The target is blasticidin-S deaminase from Actinomycetes.

Target sequence: MTTLSFVAATELAATLGDDPNHTVAAAALGLNGNIYAGVNNHHFNGGPCAELVVLGVAARAHAGNLATMVAVGDGGRGVISPCGRCRQVMLDQHPDICVLVPLDD

Starting binder sequence: QYLEFEIELGGRTVVVIMEVEEENAEEVRRMIERIKRAESPSEKRRLLRELQERFGEIIVVIRN

Folding the sequences together gives this model.
């Protein structure tokens, strides 16, 4: 169950290729059992992290509470930790959410 | 394949996930048992880093 969002994010990250505008994929597992996924918009002016895109996708789908969230970088980089903005937004909107992070976070 | 297991670190239960090749799974499980038996958080962290170095990325689930 916990691995479902990780698998989805990993598969989506593998599709990103060499596009500098979209370099991270994220996925969340809802308590409803559905997966919500998205990619970042990279920009020096603070374009949204993949996690924020997923929150918007889940909201659009009326997902309710999310159980897990994970972000995976392109090019085989693996799981990456959320930035401070994403951590705060996730906690505010989904206070019980679990986040998957690297061991050495 | 993916392994998911729980360990105690500093009085908290931490869920750990890693992808392992099938031929390594038994050795990984033995090392996980060493981690569970370790008496101190620092020894557990040392063993976890060794596990990651030898067998691949370890992912941690952070709970509220």

All structures and binding effects here come from computational prediction, not laboratory tests.

## Round 1: I58M

The starting binder is our first template. Its third-strand I58 rests against target L103, and their backbones hydrogen-bond. What would you expect I58M to do to binding?

Result: Probably weaken it greatly. The model cannot place this binder reliably. Branched isoleucine may support the strand pairing better than flexible methionine.

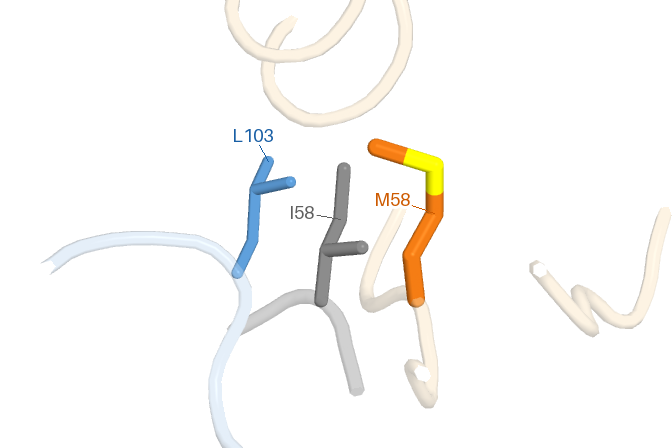
I58M beside target L103, with the old side chain gray, the new one orange and target residues blue. Here and below, any dashes link polar atoms that lie close in one sampled model; some don't hold up in repeat predictions, and the text doesn't count them.

## Round 2: I59V

Next door, I59 touches target F6, V79 and L100. Is the I59V variant a stronger binder?

Result: Yes, it is predicted to be stronger, and it becomes the template. Valine keeps all three partners, while binder I17, I62 and N64 gain contacts and R63 loses one. The smaller side chain may let the strand settle closer.

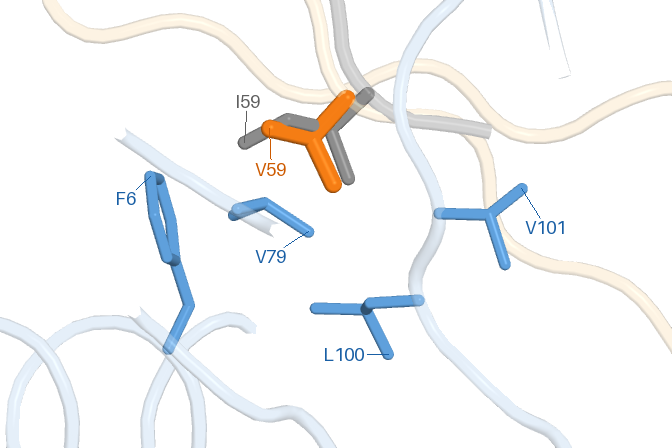
I59V with target F6, V79, L100 and V101.

## Round 3: Q52N

Q52, in the binder's second helix, leans on target L103. With Q52N, would the binder hold on more firmly?

Result: No, far less firmly in the prediction, which finds no dependable binding arrangement. Asparagine is shorter and tends to suit helices less well; either could matter.

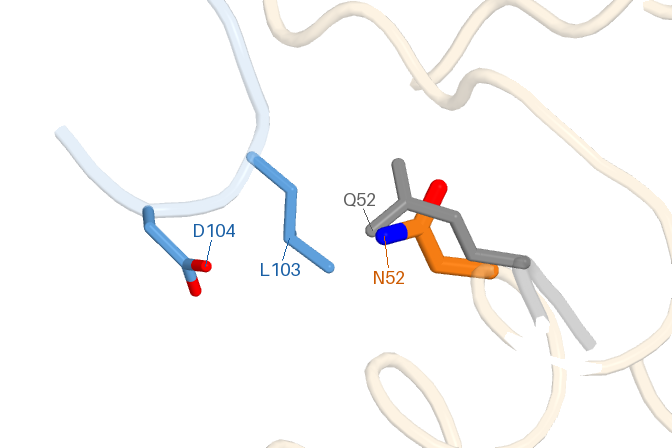
Q52N near target L103 and D104.

## Round 4: V15T

V15, in the second strand, has no lasting contact with the target. Is V15T worth making?

Result: Probably, yes. A gain is predicted, and the mutation stays. Threonine makes no lasting contact either. Binder N64 picks up target M90, but the contacts offer no direct explanation.

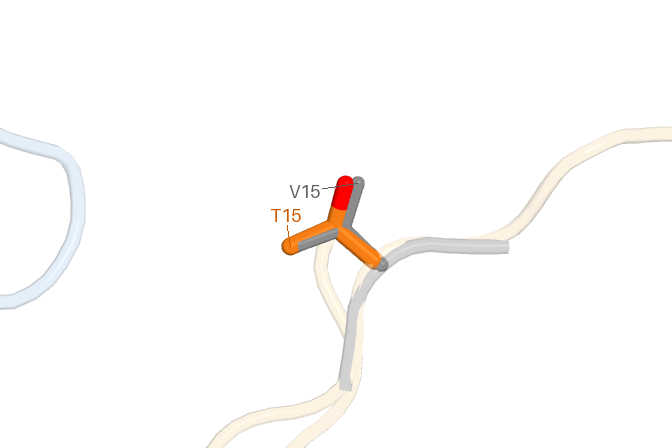
V15T, with no target residue close enough to draw.

## Round 5: R63W

R63, ending the third strand, forms a salt bridge with target D96. Is it correct that R63W outperforms the template?

Result: No, it is predicted to underperform badly. Tryptophan trades the salt bridge for contact with target R87 and V99, and binder N64 loses R87 and M90. The bulky ring probably displaces the binder's tail.

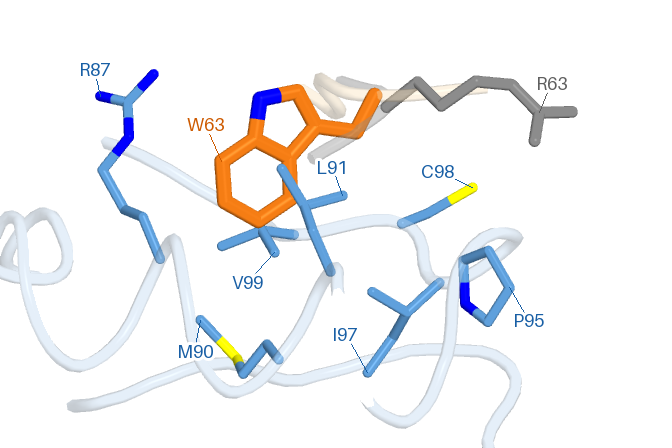
R63W among target R87, M90, L91 and V99.

## Round 6: R45K

R45, in the second helix, has no persistent target partner. True or false: R45K weakens binding.

Result: False; predicted binding hardly shifts, so the template stands. Lysine keeps the charge and likewise finds no partner.

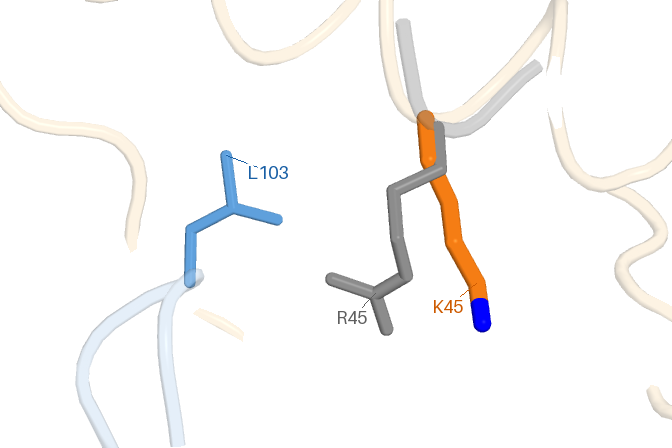
R45K near target L103.

## Round 7: E57Q

Binder loop residue E57 lies against target G78 and V79, hydrogen-bonding to the V79 backbone. What should E57Q do to binding?

Result: Probably strengthen it, and Q57 joins the template. The local contacts survive, while binder I17 gains target L100 and binder E4 loses its bond to target T2. A neutral amide may be easier than a charge to bury against this loop.

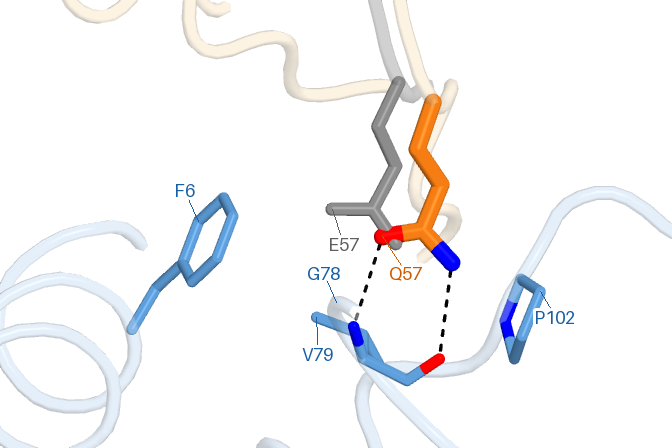
E57Q with target F6, G78, V79 and P102.

## Round 8: Y2F, I17F, V61M

Y2, in the first strand, touches target F6 and V7. I17, in the second, meets target T2, T3, F6 and L100, and V61, in the third, meets target C98 and L100. Does combining Y2F, I17F and V61M make a stronger binder?

Result: Yes, predicted binding improves, and all three carry forward. The old partners remain, with F2 adding target T10 and M61 adding target T2. Binder E4 and N64 gain hydrogen bonds to target T3 and R87. Fuller hydrophobic packing may explain the gain, though no single mutation can take the credit.

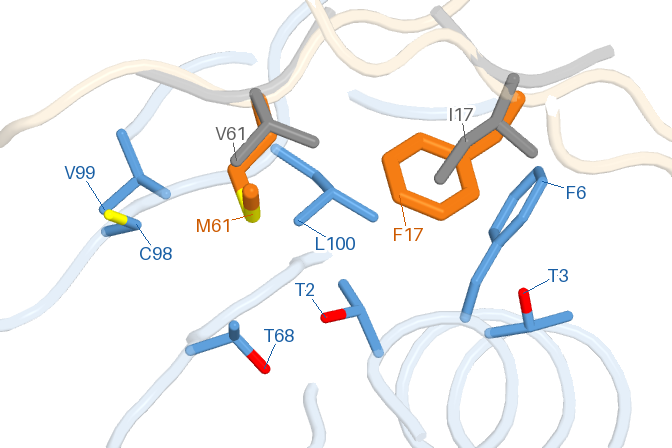
I17F and V61M with target T2, T3, F6, C98 and L100.

## Round 9: F17I, V59I, M61V

Binder F17, V59 and M61 all converge on target L100. If F17I, V59I and M61V restored the starting residues, would the grip be firmer?

Result: No, it is modelled as less firm, and the template stays. I17 loses target F6 and L100, and V61 keeps only target C98, although I59 picks up target F6. Thinner coverage of the hydrophobic patch is a plausible shared cause.

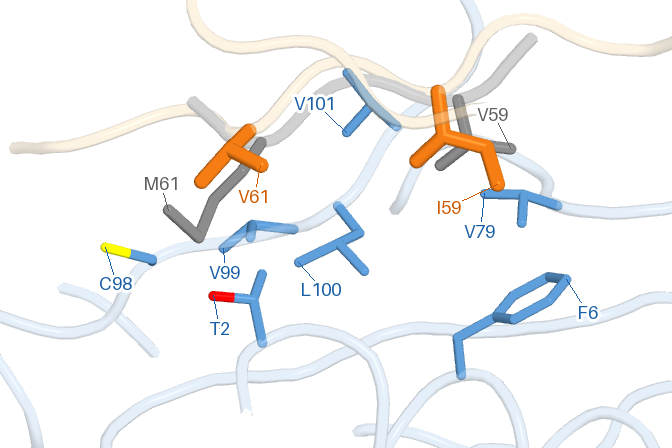
V59I and M61V with target T2, F6, V79, C98 and L100.

## Round 10: R49I

In the current template, R49 of the second helix has no stable hold on the target. Is R49I worthwhile?

Result: Not for binding; no change is expected, and it is not kept. Isoleucine also stays unengaged, suggesting this position contributes little.

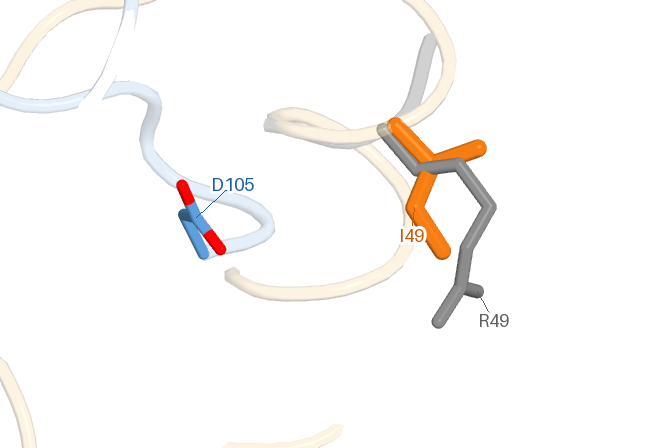
R49I near target D105.

## Round 11: R63P

Binder R63 now only grazes target R87, I97 and C98. Is it fair to say R63P beats the template?

Result: No, predicted performance is on par, so R63 remains. Proline brushes target I97, C98 and V99, and binder N64 loses one hydrogen bond to target R87. Arginine seems dispensable here, which fits bulk being tryptophan's problem.

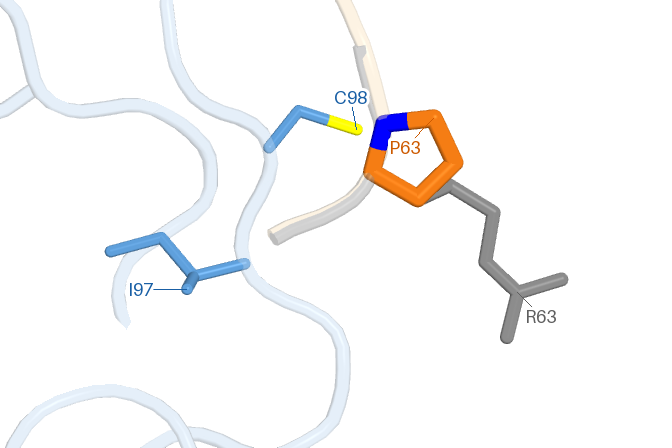
R63P beside target I97 and C98.

## Round 12: V59R

Binder V59 nestles against target V79 and L100. True or false: V59R makes a weaker binder.

Result: True, much weaker by prediction. Arginine keeps both partners and adds target V101, but binder F2 loses target T10 and binder Q57 loses target G78. A long, charged side chain probably disturbs this snug, nonpolar site.

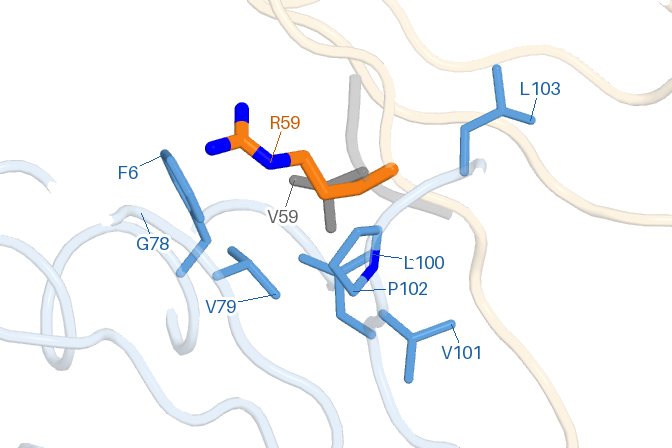
V59R with target F6, G78, V79, L100 and V101.

## Round 13: R45K

Binder R45 still lacks a regular target contact. What would you expect from R45K on this newer template?

Result: Probably nothing, and the template is unchanged. Lysine again stays free of the target. Binder N64 drops a hydrogen bond to target R87, apparently at little cost.

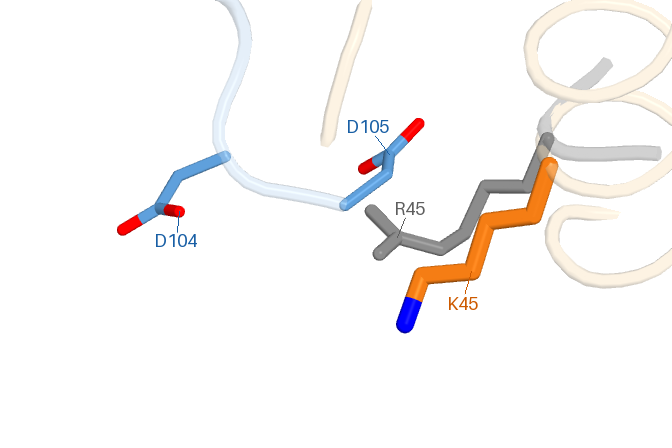
R45K near target D104 and D105.

## Round 14: E4R, Q57H, R63A

First-strand E4 hydrogen-bonds to target T3, Q57 holds target G78 and V79, and R63 skims target R87, I97 and C98. Is the E4R, Q57H, R63A variant stronger?

Result: No, it is predicted to be far weaker. R4 and A63 make only glancing contacts, H57 lets go of the target loop, and binder V60 loses side-chain contact with target V101 and L103. Since position 63 tolerates proline, the other two mutations are likelier culprits, but none is isolated.

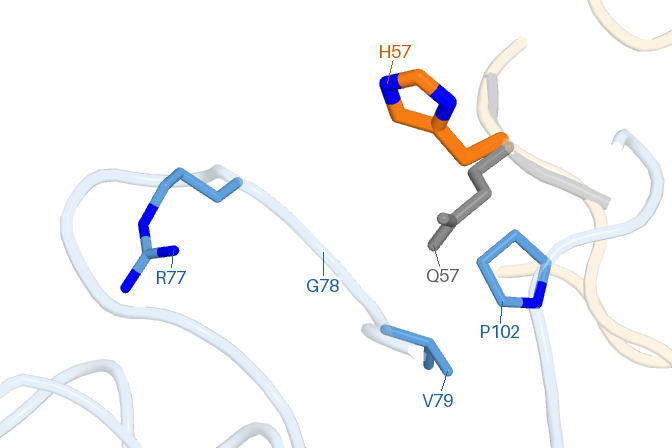
Q57H with target R77, G78, V79 and P102.

## Round 15: M18R, R45F, Q57K

Second-strand M18 lightly touches target F6, R45 has no partner, and Q57 grips target G78 and V79. Would M18R, R45F and Q57K together tighten the hold?

Result: No, the modelled hold is much looser. R18 and K57 make no lasting contact, and F45 just brushes target L103. Losing the loop contact echoes round 14, and lysine might be repelled by target R77, but any of the three could contribute.

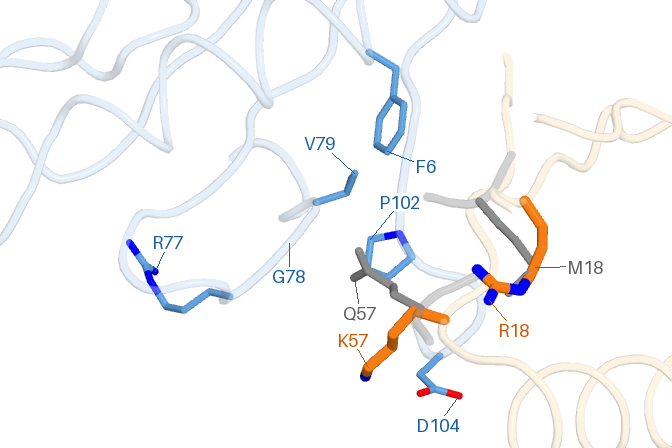
Q57K and M18R with target F6, R77, G78 and V79.

## Round 16: F17L

Binder F17 covers target T2, T3, F6 and L100. Is F17L worth a try?

Result: Not for binding, which is expected to stay level, so F17 remains. Leucine reaches the same four residues, suggesting that an aromatic ring is optional.

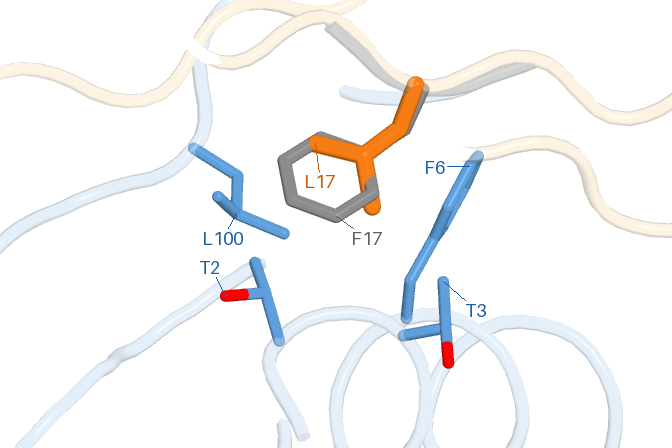
F17L with target T2, T3, F6 and L100.

## Round 17: E4T, F17L, M61T

Binder E4 bonds to target T3, F17 covers target T2, T3, F6 and L100, and M61 spans target T2, C98 and L100. Is it correct that E4T, F17L and M61T together outperform the template?

Result: No, they are predicted to underperform it. T4 and L17 preserve their contacts, but T61 reaches only target C98, and binder N64 loses contacts. With F17L neutral alone, short, polar T61 is the leading suspect, though E4T is not cleared.

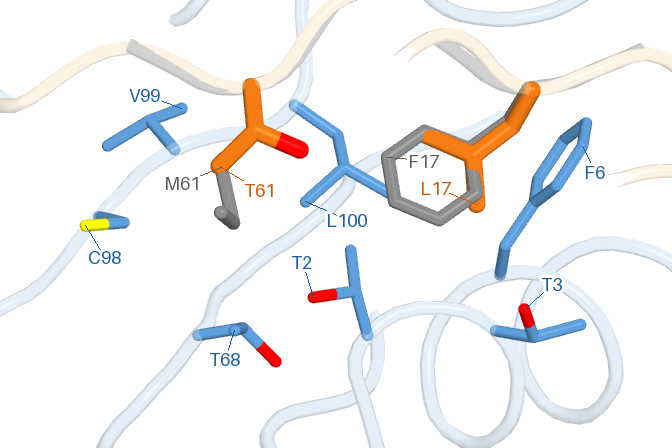
F17L and M61T with target T2, T3, F6, C98 and L100.

## What this target wants

The best design comes from round 8 and carries Y2F, V15T, I17F, E57Q, I59V and V61M. It is predicted to bind far better than the starting binder, with a confidently modelled interface.

Final binder sequence: QFLEFEIELGGRTVTVFMEVEEENAEEVRRMIERIKRAESPSEKRRLLRELQERFGQIVVMIRN

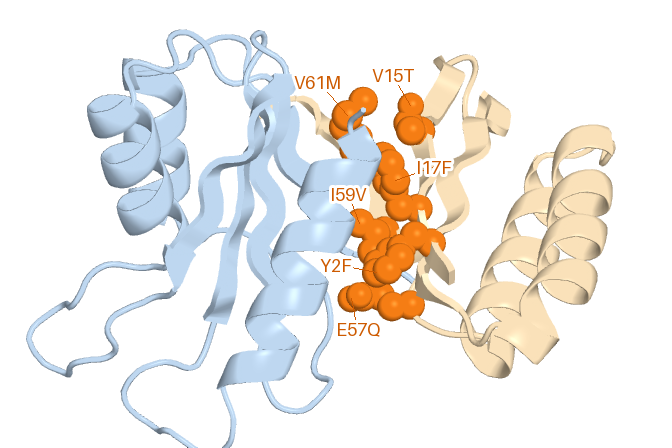
The final complex, with the target pale blue, the binder pale orange and side chains changed from the start as orange spheres.

The predictions favor a binder strand whose I58, V60 and I62 pair backbone to backbone with target L103, V101 and V99, with binder N64 anchoring the end at target R87, M90 and I97.

They also favor hydrophobic cover over the target's first helix and L100: phenylalanine at binder position 2, phenylalanine or leucine at 17, compact valine at 59 and long methionine at 61, although 2 and 61 change only in combinations. At the edges, neutral Q57 suits the target's G78–V79 loop, and binder E4 bonds to target T3.

In the binder, the predictions argue against methionine at 58, asparagine at 52, arginine at 59 and tryptophan at 63. Less certainly, they discourage histidine or lysine at 57 and short side chains at 61.